# Substitutions in an antibody Fv against a bacterial PIN domain-containing protein

The target is a bacterial PIN domain-containing protein: MRALLDTHVFLWLQTVPERLGAHLDMLADPQTELLVSAASSWEIAVKYALGRLPLPESPERWTPERIRAIGAQPISIEHGHVLAVAALPRLHRDPFDRVLVAQALVLDATLTTADEVLTRYPARTLLVGGRA

The starting Fv, with its heavy chain (HC) and light chain (LC) each numbered sequentially: VH: QVQLVQSGAEVKKPGASVKVSCKAFGYTFTDRQIHWVRQAPGQGLEWVGWIRPSDGASNYAQKFQGRVTMTRDTSISTAYMELSRLRSDDTAVYYCARNAKIELRLPIWGQGTMVTVSS VL: DIQMTQSPSSVSASVGDRVTIACRASESVEDDLNWYQQRPGKAPQLLIYAAWWLQSGVPSRFSGSGSGTDFTLTINSLQPEDFATYYCQQDDEGPLTFGGGTKLEIK

This is the structural model for those sequences.
């Protein structure tokens, strides 16, 4: 399985993996290919600068090390990925999430998310951290 | 084990300044923000601001802009809050608190510092 | 800033009762809602985070529910140590904001 992690799932995997519940074993399985988008790195940098995401060091150092530590593949944002956002239904306004949905479609990956709204997009999704 | 210890009670006159300290124990001081929350007698909790010890960045509630300064000394794992031009309505218990790993819930609180402003 | 409104401001109850405390946010905070207990003369203690999750060491008689703007703290089978003041707090957007508190008193 190719799992494209949303930003919260990436962060929870590092810090509070118990919030992933039953899905933690699947995400920790060596057969699961973890993907982390540059869109998540961008969101982390923005939130850190605003003081809304406390990290032990700057995201410039923290984020690449955490991607490497979990064995995830860093995924660049390409023009084709962001232009695909134009075809998405307008279900919510978060631009980071909309880029992740578009990337999941283009890359044929499963978007692993804690946000129920994202499950309503046409991408394949796995909802984690909810009431399941 | 994880603990925040604050300086003792202060009595000040209107127009003075007060500086409250918060010393951290049992964790790496630069790993978490320190938040300051105050509580006037018989009243609720009021967020004052935060400091990020790793780089000294801070953010204050608008009500305190221009009167509050938050600093830290990483060599002694201590955060400070200084409030200037004190008024009688600044009389409160001032708490420092530490956030969780990546979220801004506050699981760890200092014991509080009573600041009394009276003429 | 997101305003947090708690109700009621106080409630009287007996040991063994079930009590429900409400918290409303002025705009959606999703699940980013925390509950604190404050005993007289003590610092607040975190009870519930992310609307639902019990902080380590908190008894299972405490539970949280809600999402978006409307949240509830429920205490089943009150114990003598539960008589305290309870605060909600959002950590979703901007400055952290607290509710006005609900004082739970013994009847």
């Amino acid at each position: 399985m190719r799992a494209l992690l949303d930003t919260h799932v990436f962060l929870w995997l590092q810090t509070v993996p118990e919030r992933l519940g039953a899905h933690l074993d699947m995400l920790a399985d060596p057969q699961t290919e973890l993907l982390v988008s540059a869109a998540s790195s961008w969101e982390i940098a923005v939130k850190y600068a605003l003081g809304r995401l406390p990290l032990p060091e700057s995201p410039e150092r923290w984020t690449p090390e955490r991607i490497r530590a979990i064995g995830a593949q860093p995924i660049s944002i390409e023009h084709g990925h962001v232009l695909a956002v134009a075809a998405l239904p307008r279900l919510h306004r978060d631009p980071f999430d909309r880029v992740l949905v578009a990337q999941a479609l283009v890359l044929d990956a499963t978007l692993t998310t804690a946000d129920e709204v994202l499950t309503r997009y046409p991408a394949r999704t796995l909802l984690v951290g909810g009431r399941a | 084990q994880v603990q925040l210890v604050q300086s003792g009670a202060e009595v000040k006159k209107p127009g003075a300044s007060v500086k409250v300290s918060c010393k951290a124990f049992g964790y790496t001081f630069t790993d978490r923000q320190i938040h300051w929350v105050r509580q006037a007698p018989g009243q609720g909790l009021e967020w004052v601001g935060w400091i990020r010890p790793s780089d000294g960045a801070s953010n204050y509630a608008q009500k305190f802009q221009g009167r509050v300064t938050m600093t830290r000394d990483t060599s002694i794992s201590t955060a400070y809050m200084e409030l200037s031009r004190l008024r009688s309505d600044d009389t409160a218990v001032y708490y420092c608190a530490r956030n969780a790993k990546i979220e801004l819930r506050l699981p760890i609180w200092g014991q509080g510092t009573m600041v009394t402003v009276s003429s | 800033d997101i305003q947090m409104t708690q109700s009621p401001s106080s409630v009287s109850a007996s040991v063994g009762d079930r009590v429900t405390i409400a918290c409303r946010a002025s705009e959606s905070v999703e699940d980013d809602l925390n509950w604190y207990q404050q005993r007289p003369g003590k610092a607040p203690q975190l009870l519930i985070y992310a609307a639902w999750w019990l902080q380590s060491g908190v008894p299972s008689r405490f539970s949280g529910s809600g999402s978006g703007t409307d949240f509830t703290l429920t205490i089943n089978s009150l114990q003598p140590e539960d008589f305290a003041t309870y605060y909600c707090q959002q950590d979703d957007e901007g400055p952290l904001t607290f509710g006005g508190g609900t004082k739970l008193e013994i009847k």

None of these antibodies has been made or tested, so every structure and every effect on binding is a prediction.

## HC Ile102Arg

The first candidate carries HC Ile102Arg in CDR-H3, and its predicted binding is weaker than that of the starting design, our initial baseline. A branched hydrophobic side chain gives way to a long, positively charged one. Neither design settles reliably on the target in the models, so contacts cannot explain the loss.

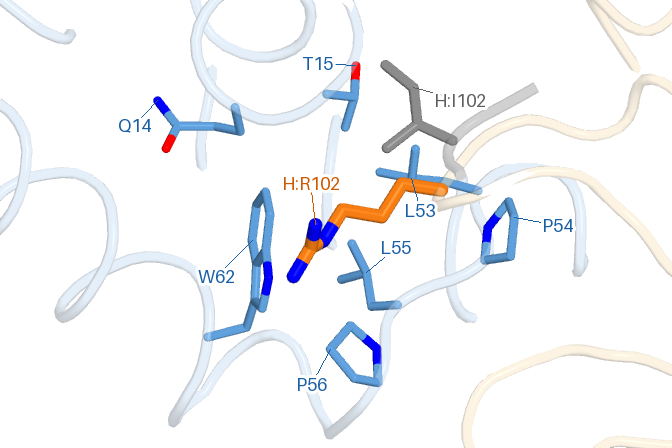
HC Ile102Arg near target Thr15, Leu55 and Trp62, with the old side chain in gray, the new one in orange and target residues in blue. Dashes in these pictures mark polar contacts in a single prediction; the text goes by what most predictions agree on, which may be fewer bonds.

## HC Ile102Phe

At the same position, HC Ile102Phe is expected to hurt. Phenylalanine keeps the hydrophobic character but is larger and flat. The binding geometry is still uncertain, although the result hints that hydrophobicity alone is not enough here. Isoleucine stays.

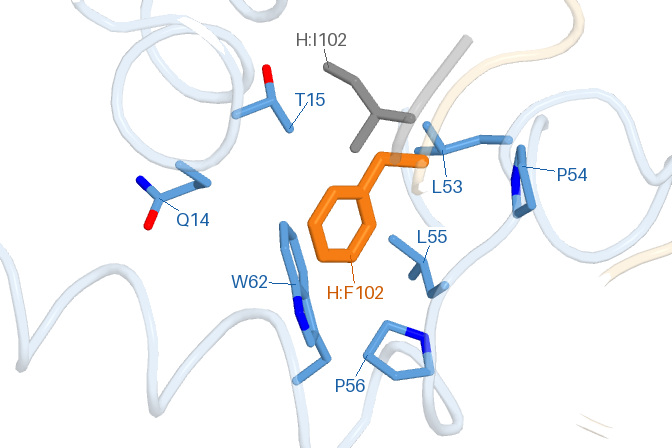
HC Ile102Phe beside target Gln14, Thr15, Leu53, Leu55 and Trp62.

## HC Trp50Arg, Lys101Gly and Arg105Leu

Combining HC Trp50Arg in CDR-H2 with HC Lys101Gly and Arg105Leu in CDR-H3 weakens predicted binding. CDR-H2 trades an aromatic ring for a positive charge, while CDR-H3 loses positive charge and gains a flexible glycine. With no dependable model of the complex and three simultaneous changes, none can be singled out, and none is kept.

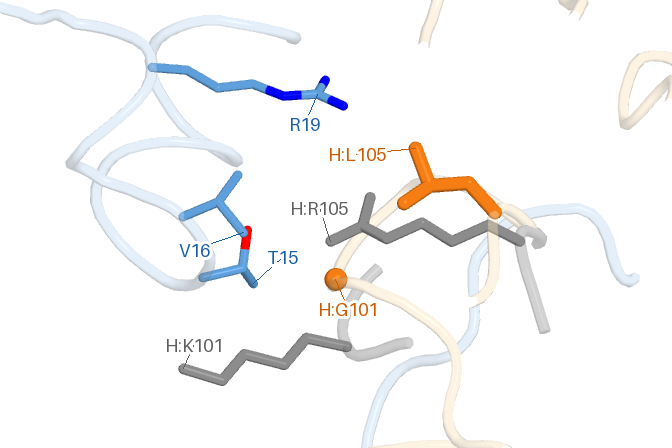
HC Lys101Gly and Arg105Leu with target Thr15, Val16 and Arg19.

## HC Asp31Trp

HC Asp31Trp, in CDR-H1, leaves predicted binding about the same. Replacing a small acid with the largest aromatic side chain is a drastic chemical change, but the antibody's placement remains unresolved with either residue. The baseline keeps aspartate.

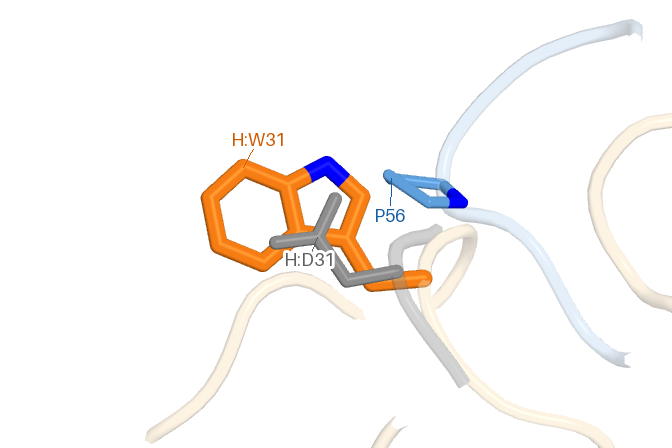
HC Asp31Trp next to target Pro56.

## HC Asp55Glu

In CDR-H2, HC Asp55Glu is expected to hurt. Glutamate preserves the negative charge and carries it one methylene farther from the backbone. There are no trustworthy contacts to show why this conservative substitution matters, and it is set aside.

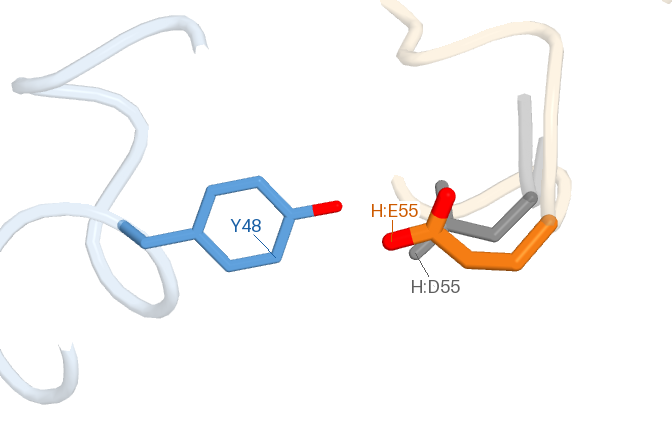
HC Asp55Glu and target Tyr48.

## LC Tyr49Glu

Predicted binding is weaker with LC Tyr49Glu. This framework position, just before CDR-L2, exchanges a broad aromatic ring for a flexible acid. The modelled complex is too uncertain to supply a reason, and the starting design remains the baseline.

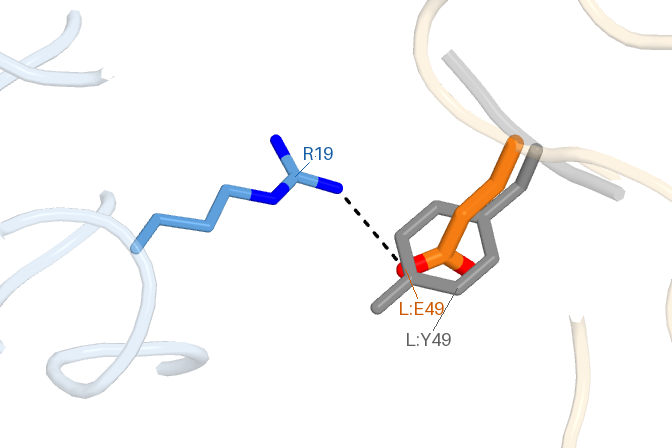
LC Tyr49Glu and target Arg19.

## HC Asp31Ser

HC Asp31Ser, in CDR-H1, is expected to help. The antibody now takes up a well-defined position on the target, with HC Ser31 resting against Pro56 in a target loop.

Proline offers a nonpolar ring and no backbone NH to satisfy a carboxylate, which may make it a poor neighbor for aspartate. Since tryptophan also removes the charge but brings no gain, the likely preference is for a side chain that is both small and neutral. This candidate becomes the baseline.

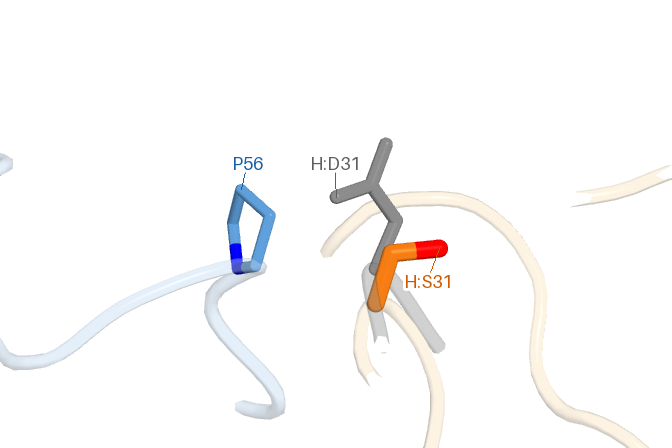
HC Asp31Ser next to target Pro56.

## HC Ile102Phe on the HC Ser31 background

On the new baseline, HC Ile102Phe makes predicted binding much weaker. HC Ile102 lies against target Leu11 and Thr15, on a helix, and target Leu55, in a loop. With phenylalanine there, the antibody no longer has a reliable placement.

One reading is that the branched aliphatic side chain fits between helix and loop in a way that a rigid ring cannot copy. The baseline retains isoleucine.

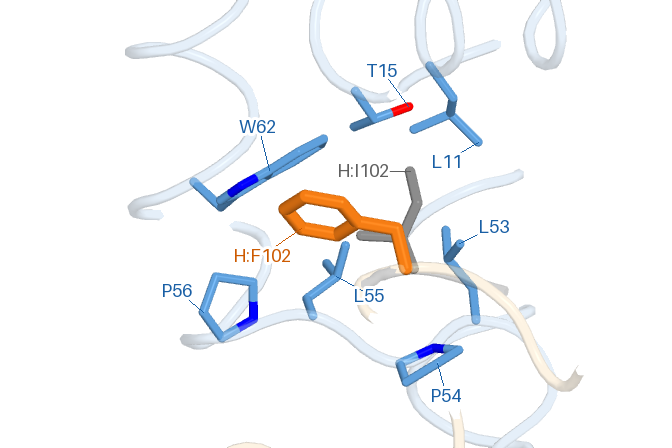
HC Ile102Phe among target Leu11, Thr15, Leu53, Leu55 and Trp62.

## HC Lys101Glu

The CDR-H3 charge reversal HC Lys101Glu gives much stronger predicted binding. Lysine sits against target Thr15, whereas glutamate only grazes it. Elsewhere, HC Ile102 loses its contact with target Leu11, and LC Trp52 loses its contact with target Gly130.

These thinner contacts do not account for the gain, but longer-range electrostatics might. The target helix bearing Thr15 also carries Arg19, and CDR-H3 already has a positive charge at HC Arg105. Turning a lysine into an acid could ease the loop's approach to this surface without forming a salt bridge. HC Glu101 joins HC Ser31 in the baseline.

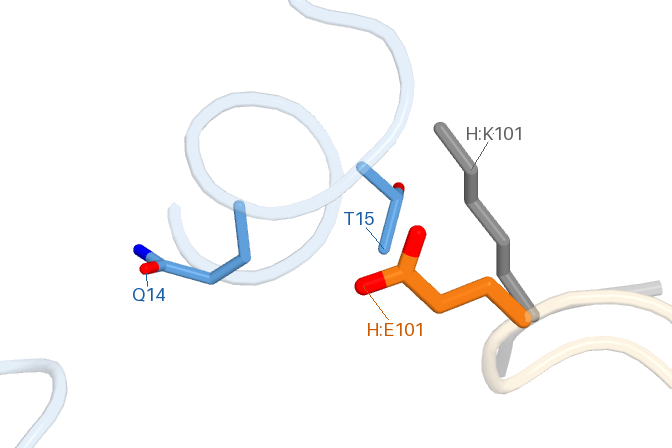
HC Lys101Glu beside target Gln14 and Thr15.

## HC Arg52Pro, HC Glu103Asp and LC Asp92Leu

Together, HC Arg52Pro in CDR-H2, HC Glu103Asp in CDR-H3 and LC Asp92Leu in CDR-L3 are expected to hurt badly. In the baseline, HC Arg52 lies against target Tyr48 and hydrogen bonds to its backbone. HC Glu103 forms a salt bridge with target Arg19, and LC Asp92 brushes target Arg52.

The candidate has no clear binding mode, and each substitution is a plausible cause. Proline cannot donate the hydrogen bond, aspartate may be too short for the salt bridge, and leucine removes a negative charge beside a target arginine. Their effects cannot be separated here, and all are dropped.

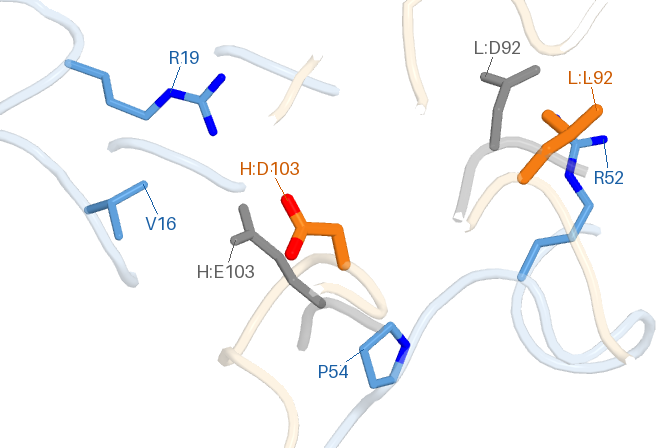
HC Glu103Asp and LC Asp92Leu with target Val16, Arg19, Arg52 and Pro54.

## HC Arg52Ser, HC Leu104Ile and LC Asp31Glu

Predicted binding is far weaker for the candidate with HC Arg52Ser, HC Leu104Ile and LC Asp31Glu. Before the change, HC Arg52 holds target Tyr48, HC Leu104 in CDR-H3 leans on target Arg52 and Pro54, and LC Asp31 in CDR-L1 just reaches target Arg131. Afterward, the complex cannot be modelled with confidence.

Serine probably lacks the reach to stand in for arginine, and isoleucine branches closer to the backbone than leucine, which could disturb the fit against the target loop. Losing HC Arg52 is common to this candidate and the previous one, though neither isolates it. The baseline is unchanged.

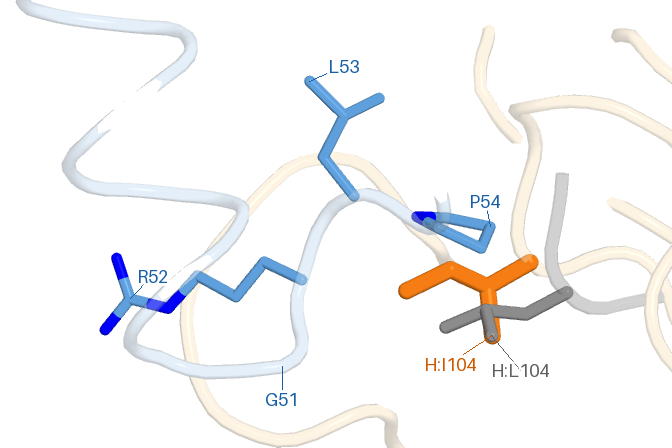
HC Leu104Ile beside target Gly51, Arg52, Leu53 and Pro54.

## LC Ala51Asp

LC Ala51Asp, in CDR-L2, is expected to make little difference. Neither alanine nor aspartate keeps a consistent contact with the target, so the added charge seems to have no partner to attract or repel. The substitution is not carried forward.

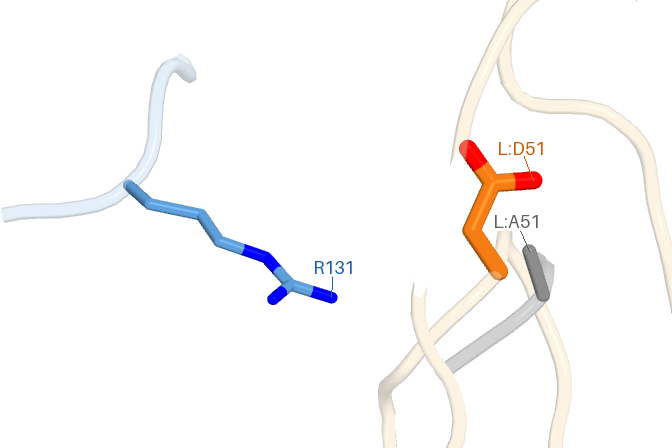
LC Ala51Asp shown with target Arg131.

## LC Tyr49Glu on the HC Ser31 and Glu101 background

Applied to the current baseline, LC Tyr49Glu is expected to hurt, as it is in the starting design. Tyrosine makes only a glancing contact with target Arg19, while glutamate forms a salt bridge with it. HC Ile102 also regains its contact with target Leu11.

The contacts look better, so they do not explain the result. An exposed salt bridge often does little to repay the cost of stripping water from its charges, and target Arg19 already has a partner in HC Glu103. The tyrosine ring may also support the antibody's neighboring loops. It stays in the baseline.

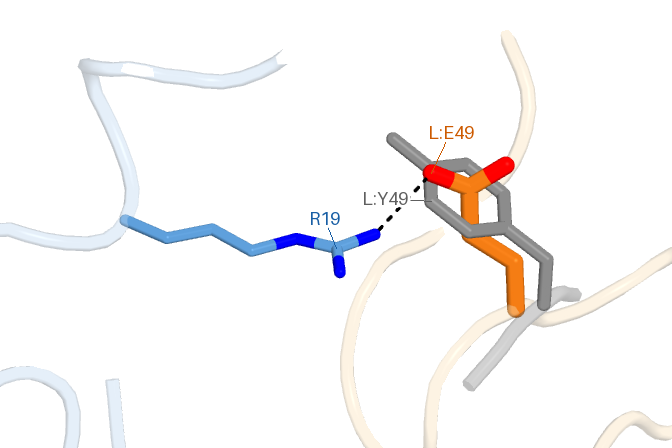
LC Tyr49Glu beside target Arg19.

## HC Arg52His

On its own, HC Arg52His makes predicted binding much weaker. Arginine provides both packing against target Tyr48 and a hydrogen bond to that residue's backbone, and with histidine the antibody loses its defined position.

Histidine is shorter and mostly uncharged at neutral pH, so it probably cannot do both jobs. This candidate isolates the importance of HC Arg52, and it agrees with the large predicted losses in the combinations containing proline or serine there. Arginine is retained.

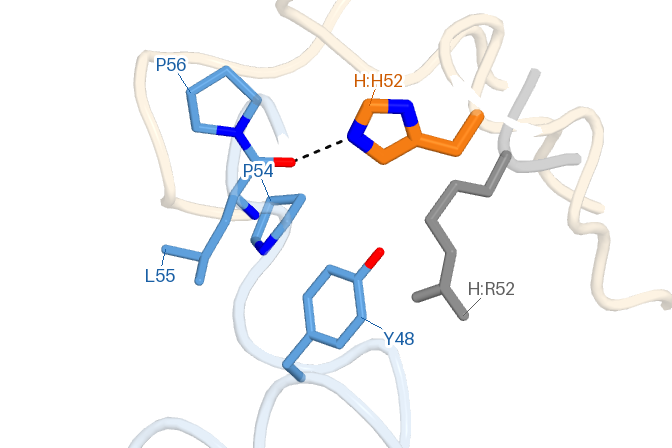
HC Arg52His with target Tyr48, Pro54, Leu55 and Pro56.

## LC Trp52Gln

With LC Trp52Gln in CDR-L2, predicted binding is essentially unchanged. Both side chains lie against target Arg131, and glutamine adds a hydrogen bond to the backbone of target Ala132. A salt bridge also appears between LC Asp31 and target Arg19.

The new polar interactions may merely offset the loss of tryptophan's broad surface. Contacts at the very end of a target chain may also be worth little, because termini tend to be mobile. The baseline keeps tryptophan.

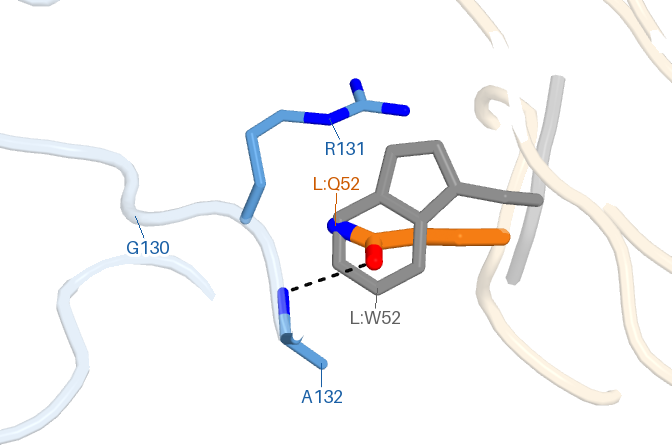
LC Trp52Gln beside target Gly130, Arg131 and Ala132.

## HC Ile102Trp

In CDR-H3, HC Ile102Trp is expected to hurt. Isoleucine in the current baseline contacts target Thr15, Leu53, Leu55 and Trp62. Tryptophan keeps target Thr15 and Leu53, hydrogen bonds to that threonine and reaches target His8, Leu11 and Trp12, but it gives up Leu55 and Trp62.

The added contacts apparently do not make up for the hydrophobic ones left behind. Size is unlikely to be the whole story, since tryptophan keeps a defined complex where the smaller phenylalanine, on an earlier baseline, does not. Taken together, the arginine, phenylalanine and tryptophan results suggest that this site suits a compact aliphatic shape, and isoleucine stays.

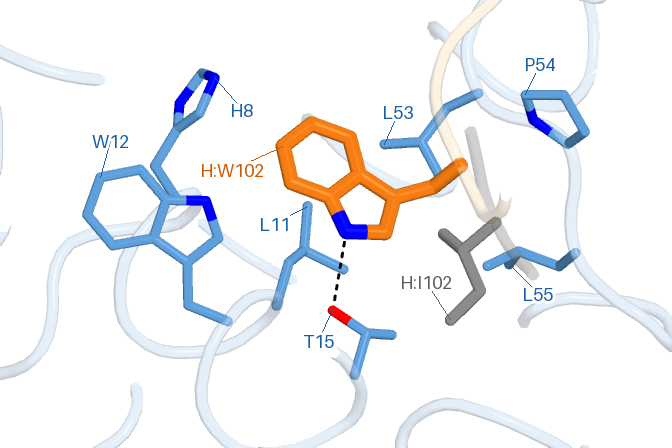
HC Ile102Trp among target His8, Leu11, Trp12, Thr15, Leu53 and Leu55.

## HC Ser31Thr, LC Tyr49Phe and LC Gly94Phe

This candidate combines HC Ser31Thr in CDR-H1, LC Tyr49Phe in the framework and LC Gly94Phe in CDR-L3, and its predicted binding is stronger. HC Thr31 rests on target Pro56 as serine does. LC Phe49 keeps the aromatic ring and the faint contact with target Arg19.

The clearest structural change is at LC position 94, where glycine hardly reaches target Arg52 but phenylalanine lies against both Gly51 and Arg52 of the target. A flat ring suits the exposed backbone of a glycine and the long side chain of an arginine. That packing could underlie the gain, but the credit belongs to the three substitutions as a set, and all are carried forward.

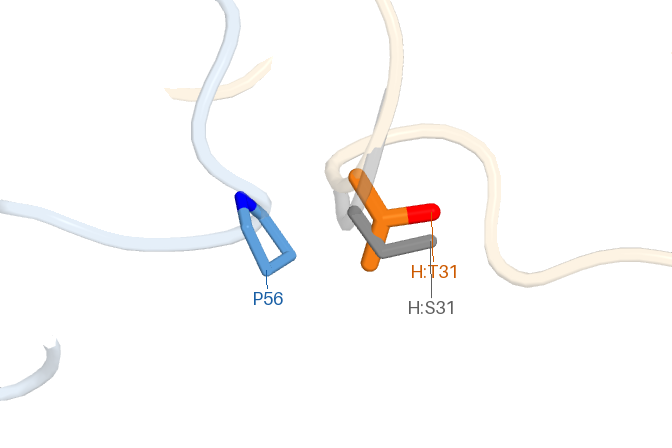
HC Ser31Thr next to target Pro56.

## The final design

The best design overall carries HC Asp31Thr, HC Lys101Glu, LC Tyr49Phe and LC Gly94Phe. Its predicted binding is much stronger than that of the starting design, and its interface is modelled with confidence.

Final sequence: VH: QVQLVQSGAEVKKPGASVKVSCKAFGYTFTTRQIHWVRQAPGQGLEWVGWIRPSDGASNYAQKFQGRVTMTRDTSISTAYMELSRLRSDDTAVYYCARNAEIELRLPIWGQGTMVTVSS VL: DIQMTQSPSSVSASVGDRVTIACRASESVEDDLNWYQQRPGKAPQLLIFAAWWLQSGVPSRFSGSGSGTDFTLTINSLQPEDFATYYCQQDDEFPLTFGGGTKLEIK

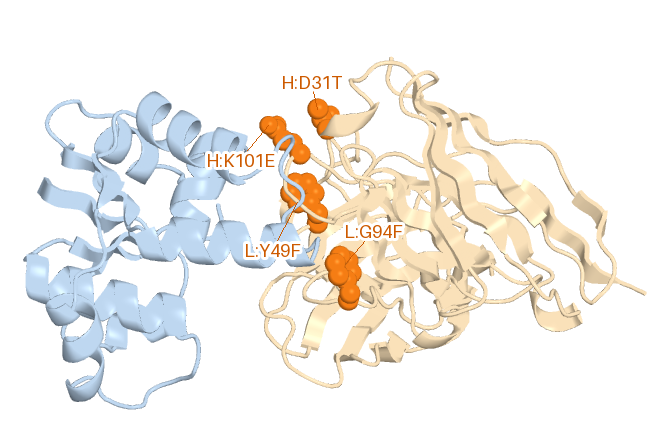
The whole final complex, with the target in pale blue, the antibody in pale orange and the side chains that differ from the start as orange spheres.

## What this target wants from a binder

The predictions favor a binder that covers the target loop from Gly51 to Pro56 and the helix bearing Thr15 and Arg19. CDR-H3 spans the two. HC Ile102 supplies a compact aliphatic side chain against target Thr15, Leu53, Leu55, Pro56 and Trp62, while HC Asn99 and Leu104 meet target Pro54. Toward the helix, the favored design is acidic, with HC Glu101 against target Thr15 and HC Glu103 paired with target Arg19. HC Arg105 remains close to that same arginine, a possible repulsion that no candidate examines alone.

In CDR-H2, the models favor arginine at HC position 52, where it both packs against target Tyr48 and bonds to its backbone. Along the target loop, they favor a small neutral residue at HC position 31 and, as part of a combination, an aromatic ring at LC position 94. HC Gln33 and Trp50 engage target Gly51, and LC Asp92 hydrogen bonds to target Arg52. LC positions 51 and 52 appear more tolerant.

The predictions argue against aromatic or positively charged replacements for HC Ile102, shorter side chains in place of HC Arg52, lysine at HC position 101 and an acid in place of the ring at LC position 49. They also caution against choosing a substitution for its new contacts alone, since an added salt bridge or hydrogen bond can come with unchanged or weaker predicted binding.